Side-chain replacements in a minibinder against a Schistosoma Remorin_C domain-containing protein

The surface that the starting binder covers is largely helical, running from a stretch rich in lysine and arginine into one lined with nonpolar side chains. It belongs to a Remorin_C domain-containing protein from Schistosoma, of which the sequence here may be one domain. The binder has 88 residues in three helices, with a long acidic loop between the second and third. All structures and outcomes described are computed predictions, not laboratory measurements.

Target sequence: MEDNWKGIKEPLTSTCQEVLGLKKHHHKEWISMKTLDKIKERKNKKAAINNSRTRAEKIQAQAEYIEANKQVKKSIRADKKKYMEELATTVEKAAREGNM

Starting binder sequence: SDEVEDLPKLIKRIAKRALASGNKRLVEAVLALFELLFRDVKELFKEDEDDDDDDDEEEEEEERMMKSVYEALEEAIEILEKYLAENS

A model of the two together, with the target as the first chain:
Amino acid sequence: MEDNWKGIKEPLTSTCQEVLGLKKHHHKEWISMKTLDKIKERKNKKAAINNSRTRAEKIQAQAEYIEANKQVKKSIRADKKKYMEELATTVEKAAREGNM
Amino acid sequence: SDEVEDLPKLIKRIAKRALASGNKRLVEAVLALFELLFRDVKELFKEDEDDDDDDDEEEEEEERMMKSVYEALEEAIEILEKYLAENS
Repeated sequence: MEDNWKGIKEPLTSTCQEVLGLKKHHHKEWISMKTLDKIKERKNKKAAINNSRTRAEKIQAQAEYIEANKQVKKSIRADKKKYMEELATTVEKAAREGNM
Repeated sequence: SDEVEDLPKLIKRIAKRALASGNKRLVEAVLALFELLFRDVKELFKEDEDDDDDDDEEEEEEERMMKSVYEALEEAIEILEKYLAENS
């Protein structure tokens, strides 16, 4: 018959509605549980700085905090990349269904 | 082509095609999608409050790519909104 705007509109609208539904469930849905665990570890390392009794202990605790913070930032960057890849998939699906 | 690297071009193409269709309801749907994506992308930029001064070369490249997506969304939203204002 015809490949009209109705057929194209329906899939694109469906994709938009799916994304809108997912949006209502988050806040920071893109952050993985692995990253949340690393953030907790960073918090513990920071507390250890305040609990250190000697200068040597404090220096070691500060070094561990710095490393933990680097791991948090690395994990966040990986989560952001993964989320951007999911957005790209959504847009590519919309473009394909719009015959683009 | 790489999914994220091509994303700015795809965004602009979808916006241009929606406008060319003359279908106001399609333009509205695309605008709603892009506004949601834009809000998400903005959140990714201002995430970690606990800043250290780590200027990572990999981080700079990723930020440049994310910025081009941000700008493509911003531009697409603008032209879609203009169309709707002119055709309301």

Each design is made from, and compared with, the best design so far. Replacements are always in the binder, and target residues are identified as such.

The first design combines D40→K and E58→L. In helix 2, D40 forms a salt bridge with target K23 and a hydrogen bond with target Y83, while E58 in helix 3 pairs with target R77. The result is a better predicted binder, and both replacements are kept. The pose shifts: K40 pairs with target E29 and lies against target Y83 and L87, while L58 only grazes target R77. Lysine's long stem and charged tip may suit this mixed patch, though its effect cannot be separated from that of L58.

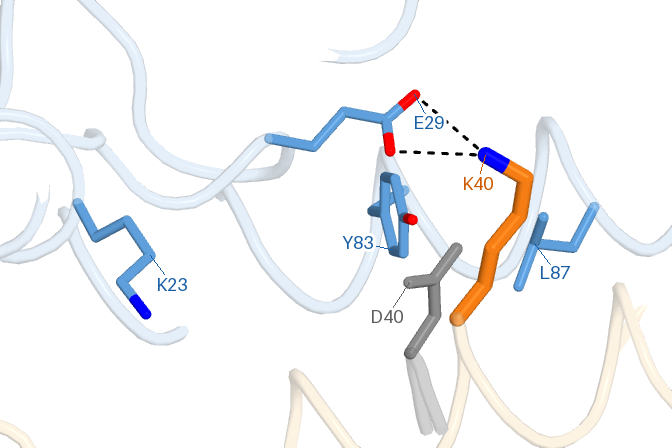
D40→K near target K23, E29, Y83 and L87, with the old side chain gray, the new one orange and target residues blue. Each close-up shows one of several predicted models, with close polar atoms joined by dashes; the text follows the consensus of the predictions, so the two can differ.

Next comes L44→F, in helix 2, where the leucine sits among target W30, K80, Y83 and M84 and makes a backbone hydrogen bond to K80. Predicted affinity decreases sharply. The pose moves, and F44 loses both the W30 contact and the hydrogen bond, suggesting that a rigid ring fits this site poorly.

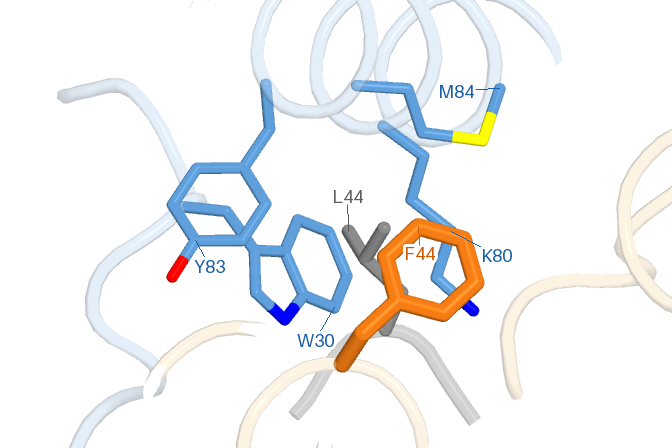
L44→F with target W30, K80, Y83 and M84.

The same L44→F is then paired with L7→I, replacing a helix 1 leucine that rests on target A88 and V91. This is a much poorer predicted binder, and it cannot be placed reliably on the target. Since F44 alone causes a large decrease, little can be concluded about I7.

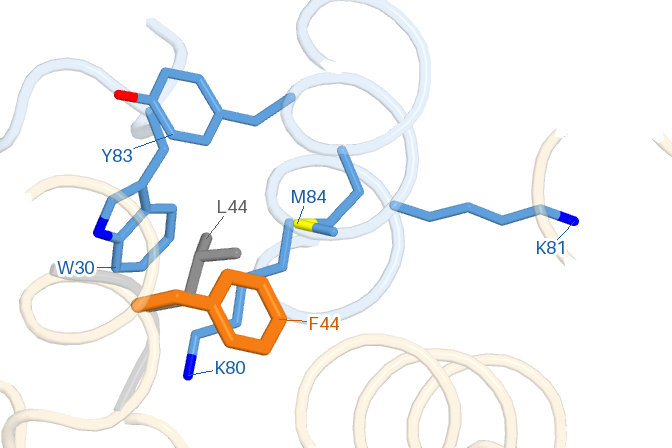
L44→F, laid onto the earlier pose, with target W30, K80, K81, Y83 and M84.

V4→L and E62→R alter a helix 1 contact with target M84 and E85 and a helix 3 contact with target R77. Predicted affinity decreases greatly, and again the binding position is uncertain. Repulsion between R62 and target R77, or crowding by leucine, could be responsible.

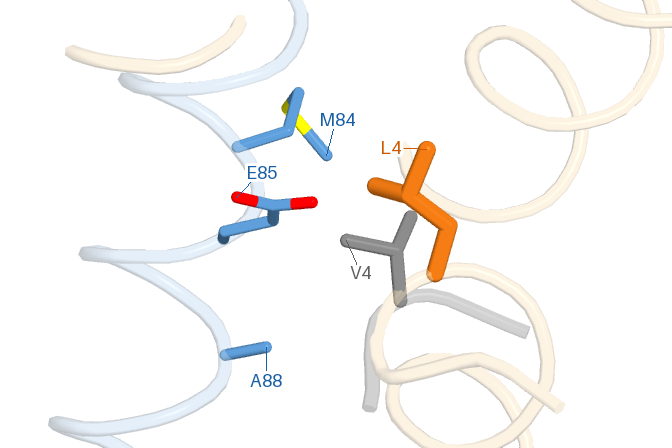
V4→L, laid onto the earlier pose, with target M84, E85 and A88.

Another design carries R17→E and E47→Q. R17 in helix 1 lies against target M100 and hydrogen-bonds to its backbone, and E47 in the loop brushes target K28. The pair gives a far poorer predicted binder. Q47 has no lasting contact, and E17 still touches target M100 but loses the hydrogen bond, plausibly because glutamate cannot donate one as arginine does.

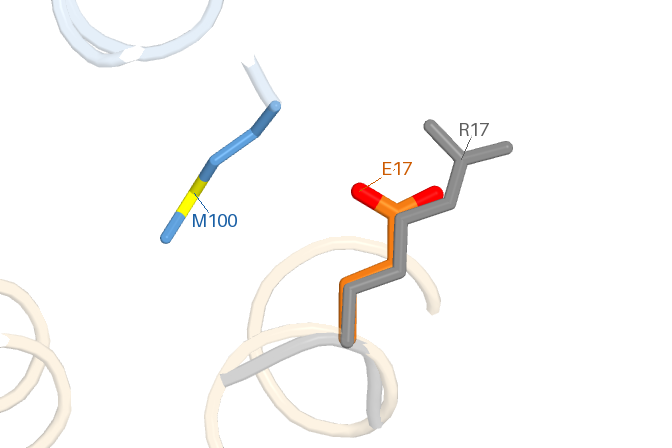
R17→E beside target M100, with the old binder laid onto the new pose.

E43→V replaces a helix 2 glutamate in faint contact with target W30. Predicted affinity is essentially unchanged. Valine only skims target E29, W30 and Y83, apparently burying too little surface to matter.

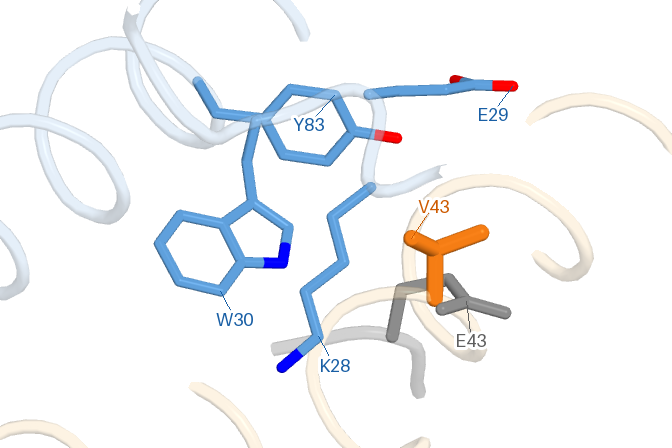
E43→V with target K28, E29, W30 and Y83.

E43→L with E47→Q revisits the light contacts with target W30 and K28. This design is a comparable predicted binder. L43 meets target E29 and makes a backbone hydrogen bond to target W30, while Q47 stays marginal. Tolerance of Q47 here points to R17→E as the likelier cause of the earlier decrease.

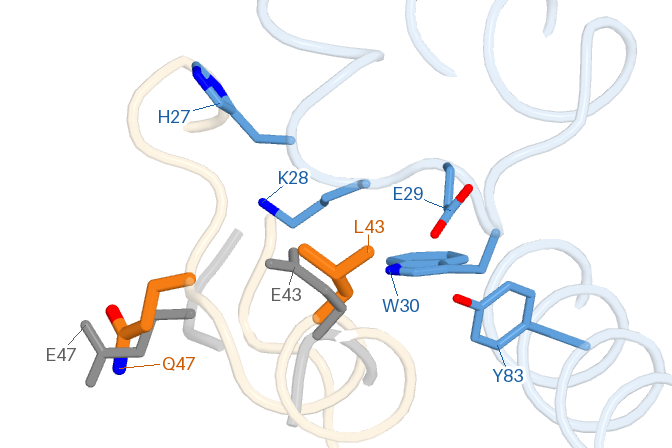
E43→L and E47→Q with target H27, K28, E29, W30 and Y83.

The loop then receives K46→D, E47→Y and E49→D. K46 and E47 hardly reach target K28, and E49 has no stable partner. Predicted affinity increases, and all three are carried forward. D46 makes no regular contact, but Y47 nestles among target K28, W30, I31 and I76, and D49 forms a salt bridge with target R42. Nearby, binder D51 and D52 gain salt bridges to target K46 and K73. An aromatic ring in a nonpolar patch and acids facing basic residues are both plausible contributors.

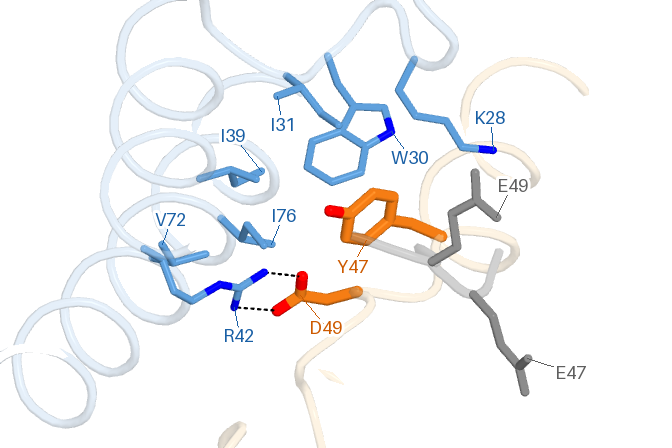
E47→Y and E49→D with target K28, W30, I31, I39, R42, V72 and I76.

In R13→Q with D54→A, the helix 1 arginine hydrogen-bonds to the backbone of target M100, and the loop aspartate has a backbone hydrogen bond to target K73. The combination is a poorer predicted binder. Both bonds disappear, as does the one between binder L44 and target K80, and any of these losses may contribute.

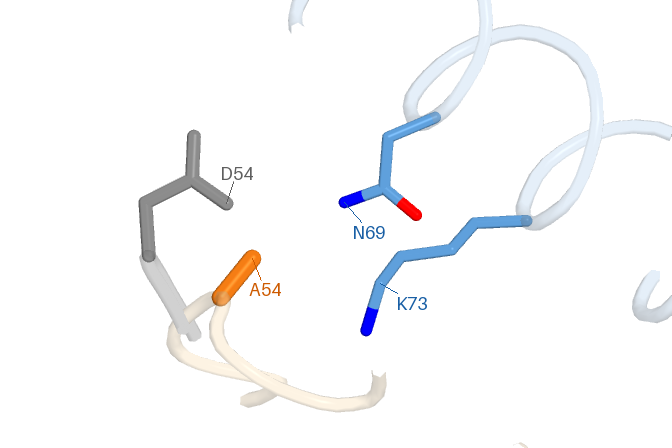
D54→A with target N69 and K73.

L7→F changes only the leucine resting on target A88 and V91. Predicted affinity increases, making this the best design so far. F7 retains those contacts and extends to target M84 and L87. The larger ring probably covers more of this nonpolar helix face, where the small alanine leaves room.

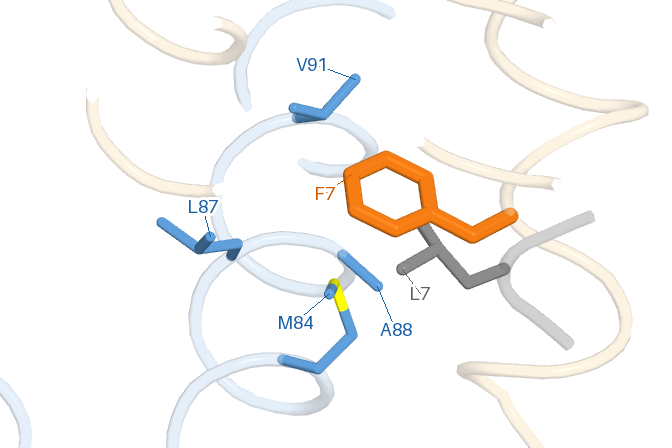
L7→F with target M84, L87, A88 and V91.

R17→F and L37→F replace the arginine bonded to target M100 and a helix 2 leucine lying on target L87 and V91. Predicted affinity decreases. F37 keeps the same partners, and F17 touches target W5 and M100 but, like glutamate, offers no hydrogen bond. Binder E62 also loses target R77, so the cause remains open.

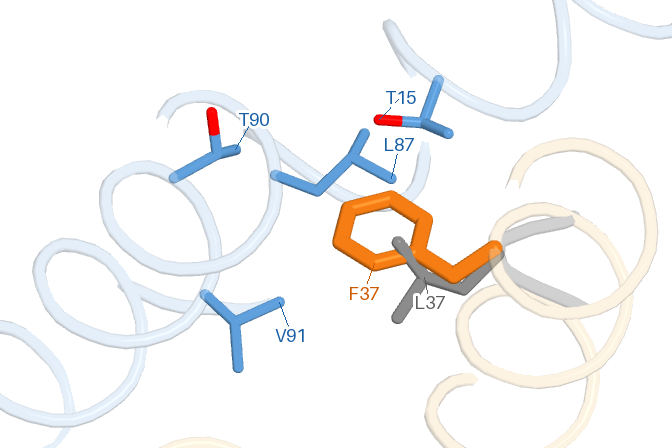
L37→F with target T15, L87, T90 and V91, the old binder laid onto the new pose.

The next design joins I14→V with L44→M. I14 in helix 1 contacts target A95 and M100, and L44 now sits against target W30, K80 and Y83. Predicted affinity holds steady. V14 loses target A95, while M44 keeps the leucine's neighbors and adds target M84, though without the backbone hydrogen bond. Flexible methionine seems to adapt to this site where phenylalanine does not.

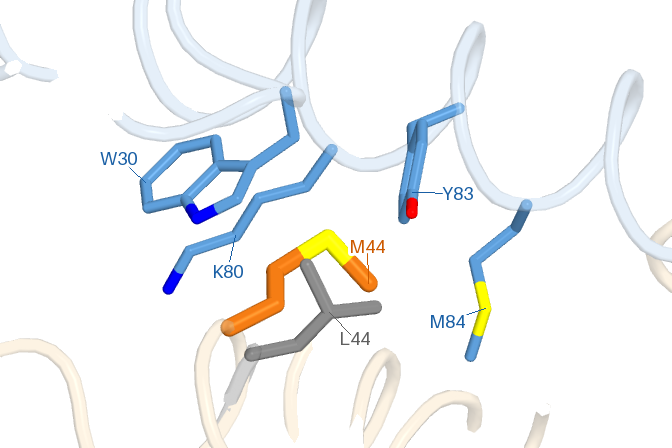
L44→M with target W30, K80, Y83 and M84.

D52→Q replaces a loop aspartate that forms a salt bridge with target K73. There is no appreciable change in predicted affinity. Q52 makes a backbone hydrogen bond to target N69 instead, so the salt bridge appears replaceable.

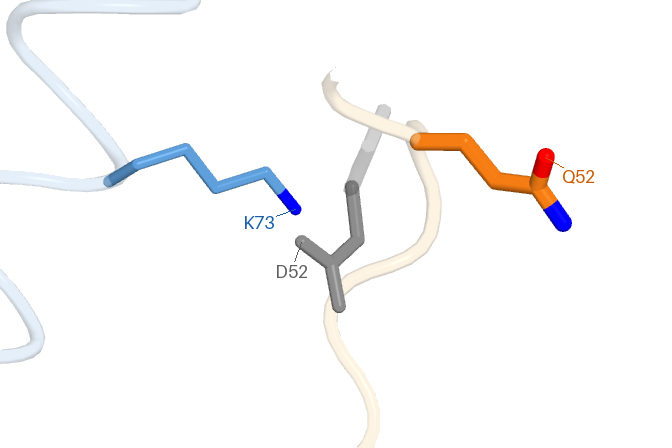
D52→Q beside target K73, with the old binder laid onto the new pose.

F7→M with D52→Y alters that same salt bridge along with the ring spanning target M84, L87, A88 and V91. A poorer predicted binder results, in a shifted pose. M7 reaches only target L87 and A88, and Y52 finds no consistent partner. Reduced nonpolar coverage is a likely reason, although tyrosine may share responsibility.

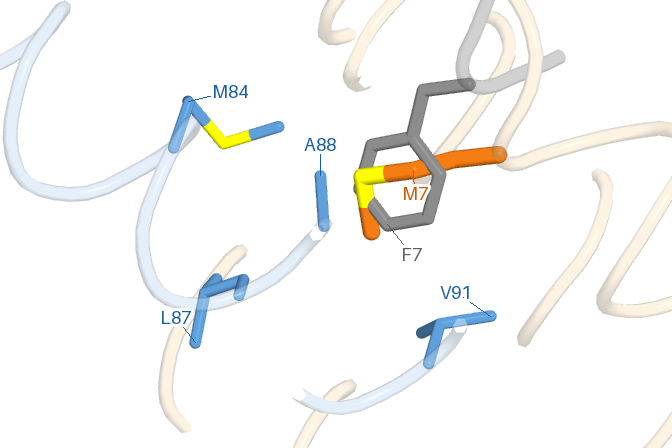
F7→M with target M84, L87, A88 and V91.

E43→S and E62→Q replace the glutamate skimming target W30 and the one paired with target R77. This is a better predicted binder, and both replacements are retained. S43 makes a backbone hydrogen bond to target W30, while Q62 hydrogen-bonds to the backbone of target R77 and lies along R77 and K80. L43 made the same bond to W30 without a gain, which hints that Q62 matters, its amide able to donate a hydrogen bond, but neither replacement is tested alone.

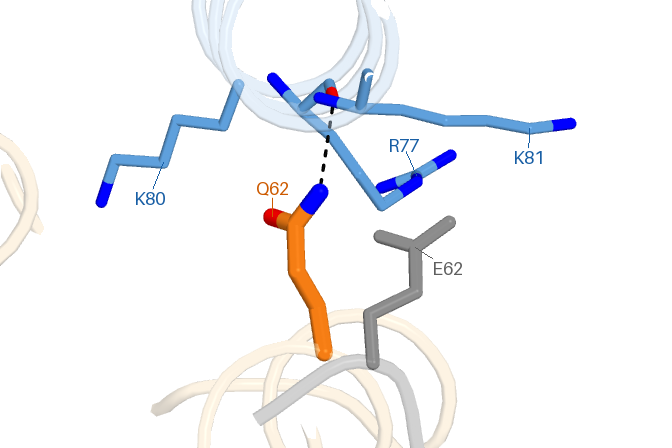
E62→Q with target R77, K80 and K81.

K42→Q changes a helix 2 lysine with no persistent target contact. Predicted affinity stays about level, consistent with glutamine also remaining clear of the target.

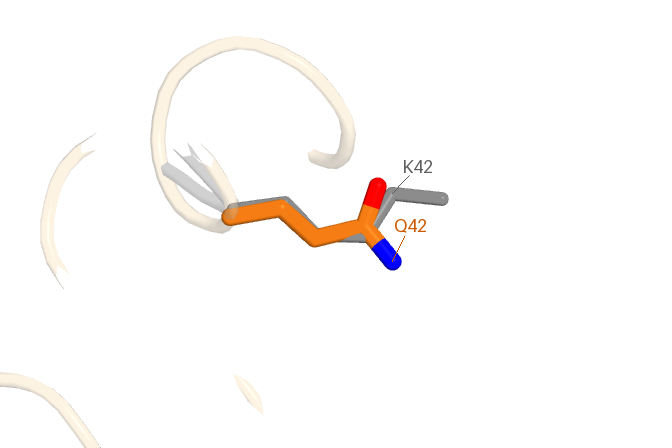
K42→Q, with no target residue close enough to be drawn.

E3→M is combined with E61→A. In helix 1, E3 hydrogen-bonds to target T89 but lies near the like charge of target E92, while E61 in helix 3 has no regular partner. The design is a similar predicted binder. A61 stays off the target, and M3 rests on target A88, T89 and E92, so added packing and relieved repulsion may simply offset the lost hydrogen bond.

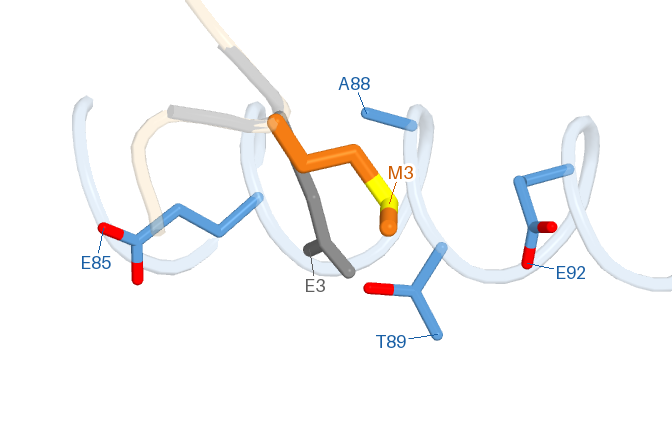
E3→M with target E85, A88, T89 and E92.

L26→Y and M66→E replace a helix 2 contact with target M100 and a helix 3 contact with target K80. Predicted affinity decreases. Y26 only grazes target G98, and binder R17 and V30 no longer rest against target M100. E66 lies by target M84. Both the loosened cluster around M100 and a charge beside nonpolar M84 could be costly.

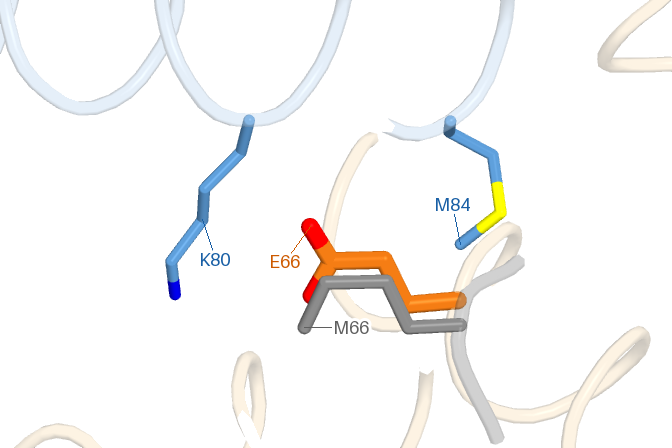
M66→E with target K80 and M84.

E59→A replaces a helix 3 glutamate that forms a salt bridge with target K73. Predicted affinity is little altered. A59 touches target R77, and binder D56 gains a salt bridge to that arginine, perhaps compensating.

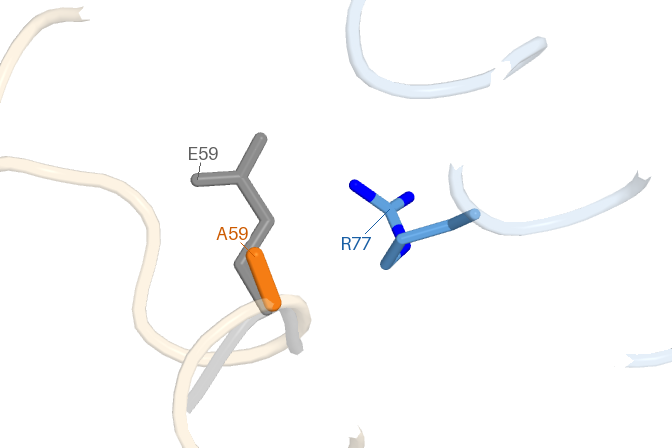
E59→A beside target R77, with the old binder laid onto the new pose.

The best design overall carries L7→F, D40→K, E43→S, K46→D, E47→Y, E49→D, E58→L and E62→Q. It is a far better predicted binder than the start, and its interface is modelled with confidence.

Final binder sequence: SDEVEDFPKLIKRIAKRALASGNKRLVEAVLALFELLFRKVKSLFDYDDDDDDDDDELEEEQERMMKSVYEALEEAIEILEKYLAENS

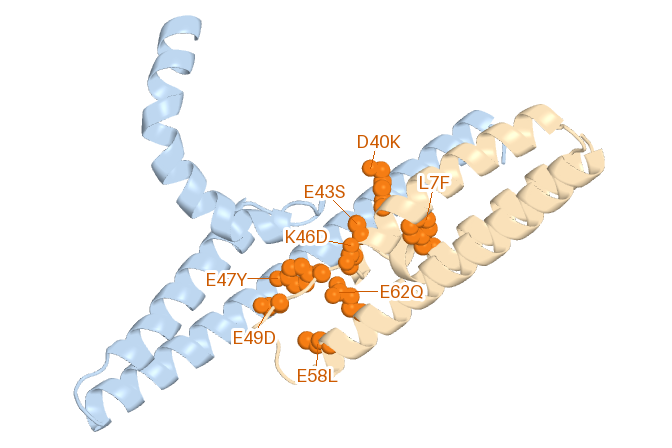
The whole final complex, with the target pale blue, the binder pale orange and side chains that differ from the start as orange spheres.

For this target, the predictions favor a nonpolar core with polar contacts around it. The clearest preference is for phenylalanine at binder position 7, covering target M84, L87, A88 and V91. Position 44, beside target W30 and Y83, suits leucine and appears to accept methionine. Evidence from combined replacements also favors lysine at 40 facing target E29, tyrosine at 47 against target W30, I31 and I76, and glutamine at 62 along target R77 and K80. It supports keeping binder R13, R17 and L26 near target M100, and an acidic loop facing target R42, K46 and K73, although the individual salt bridges from binder positions 52 and 59 appear dispensable.

The predictions argue most directly against phenylalanine at binder position 44. With less certainty, they disfavor methionine at 7, arginine at 62, glutamate at 66 and loss of the hydrogen-bond donor at 17. Binder positions 3, 42, 43 and 61 appear tolerant of the replacements tried.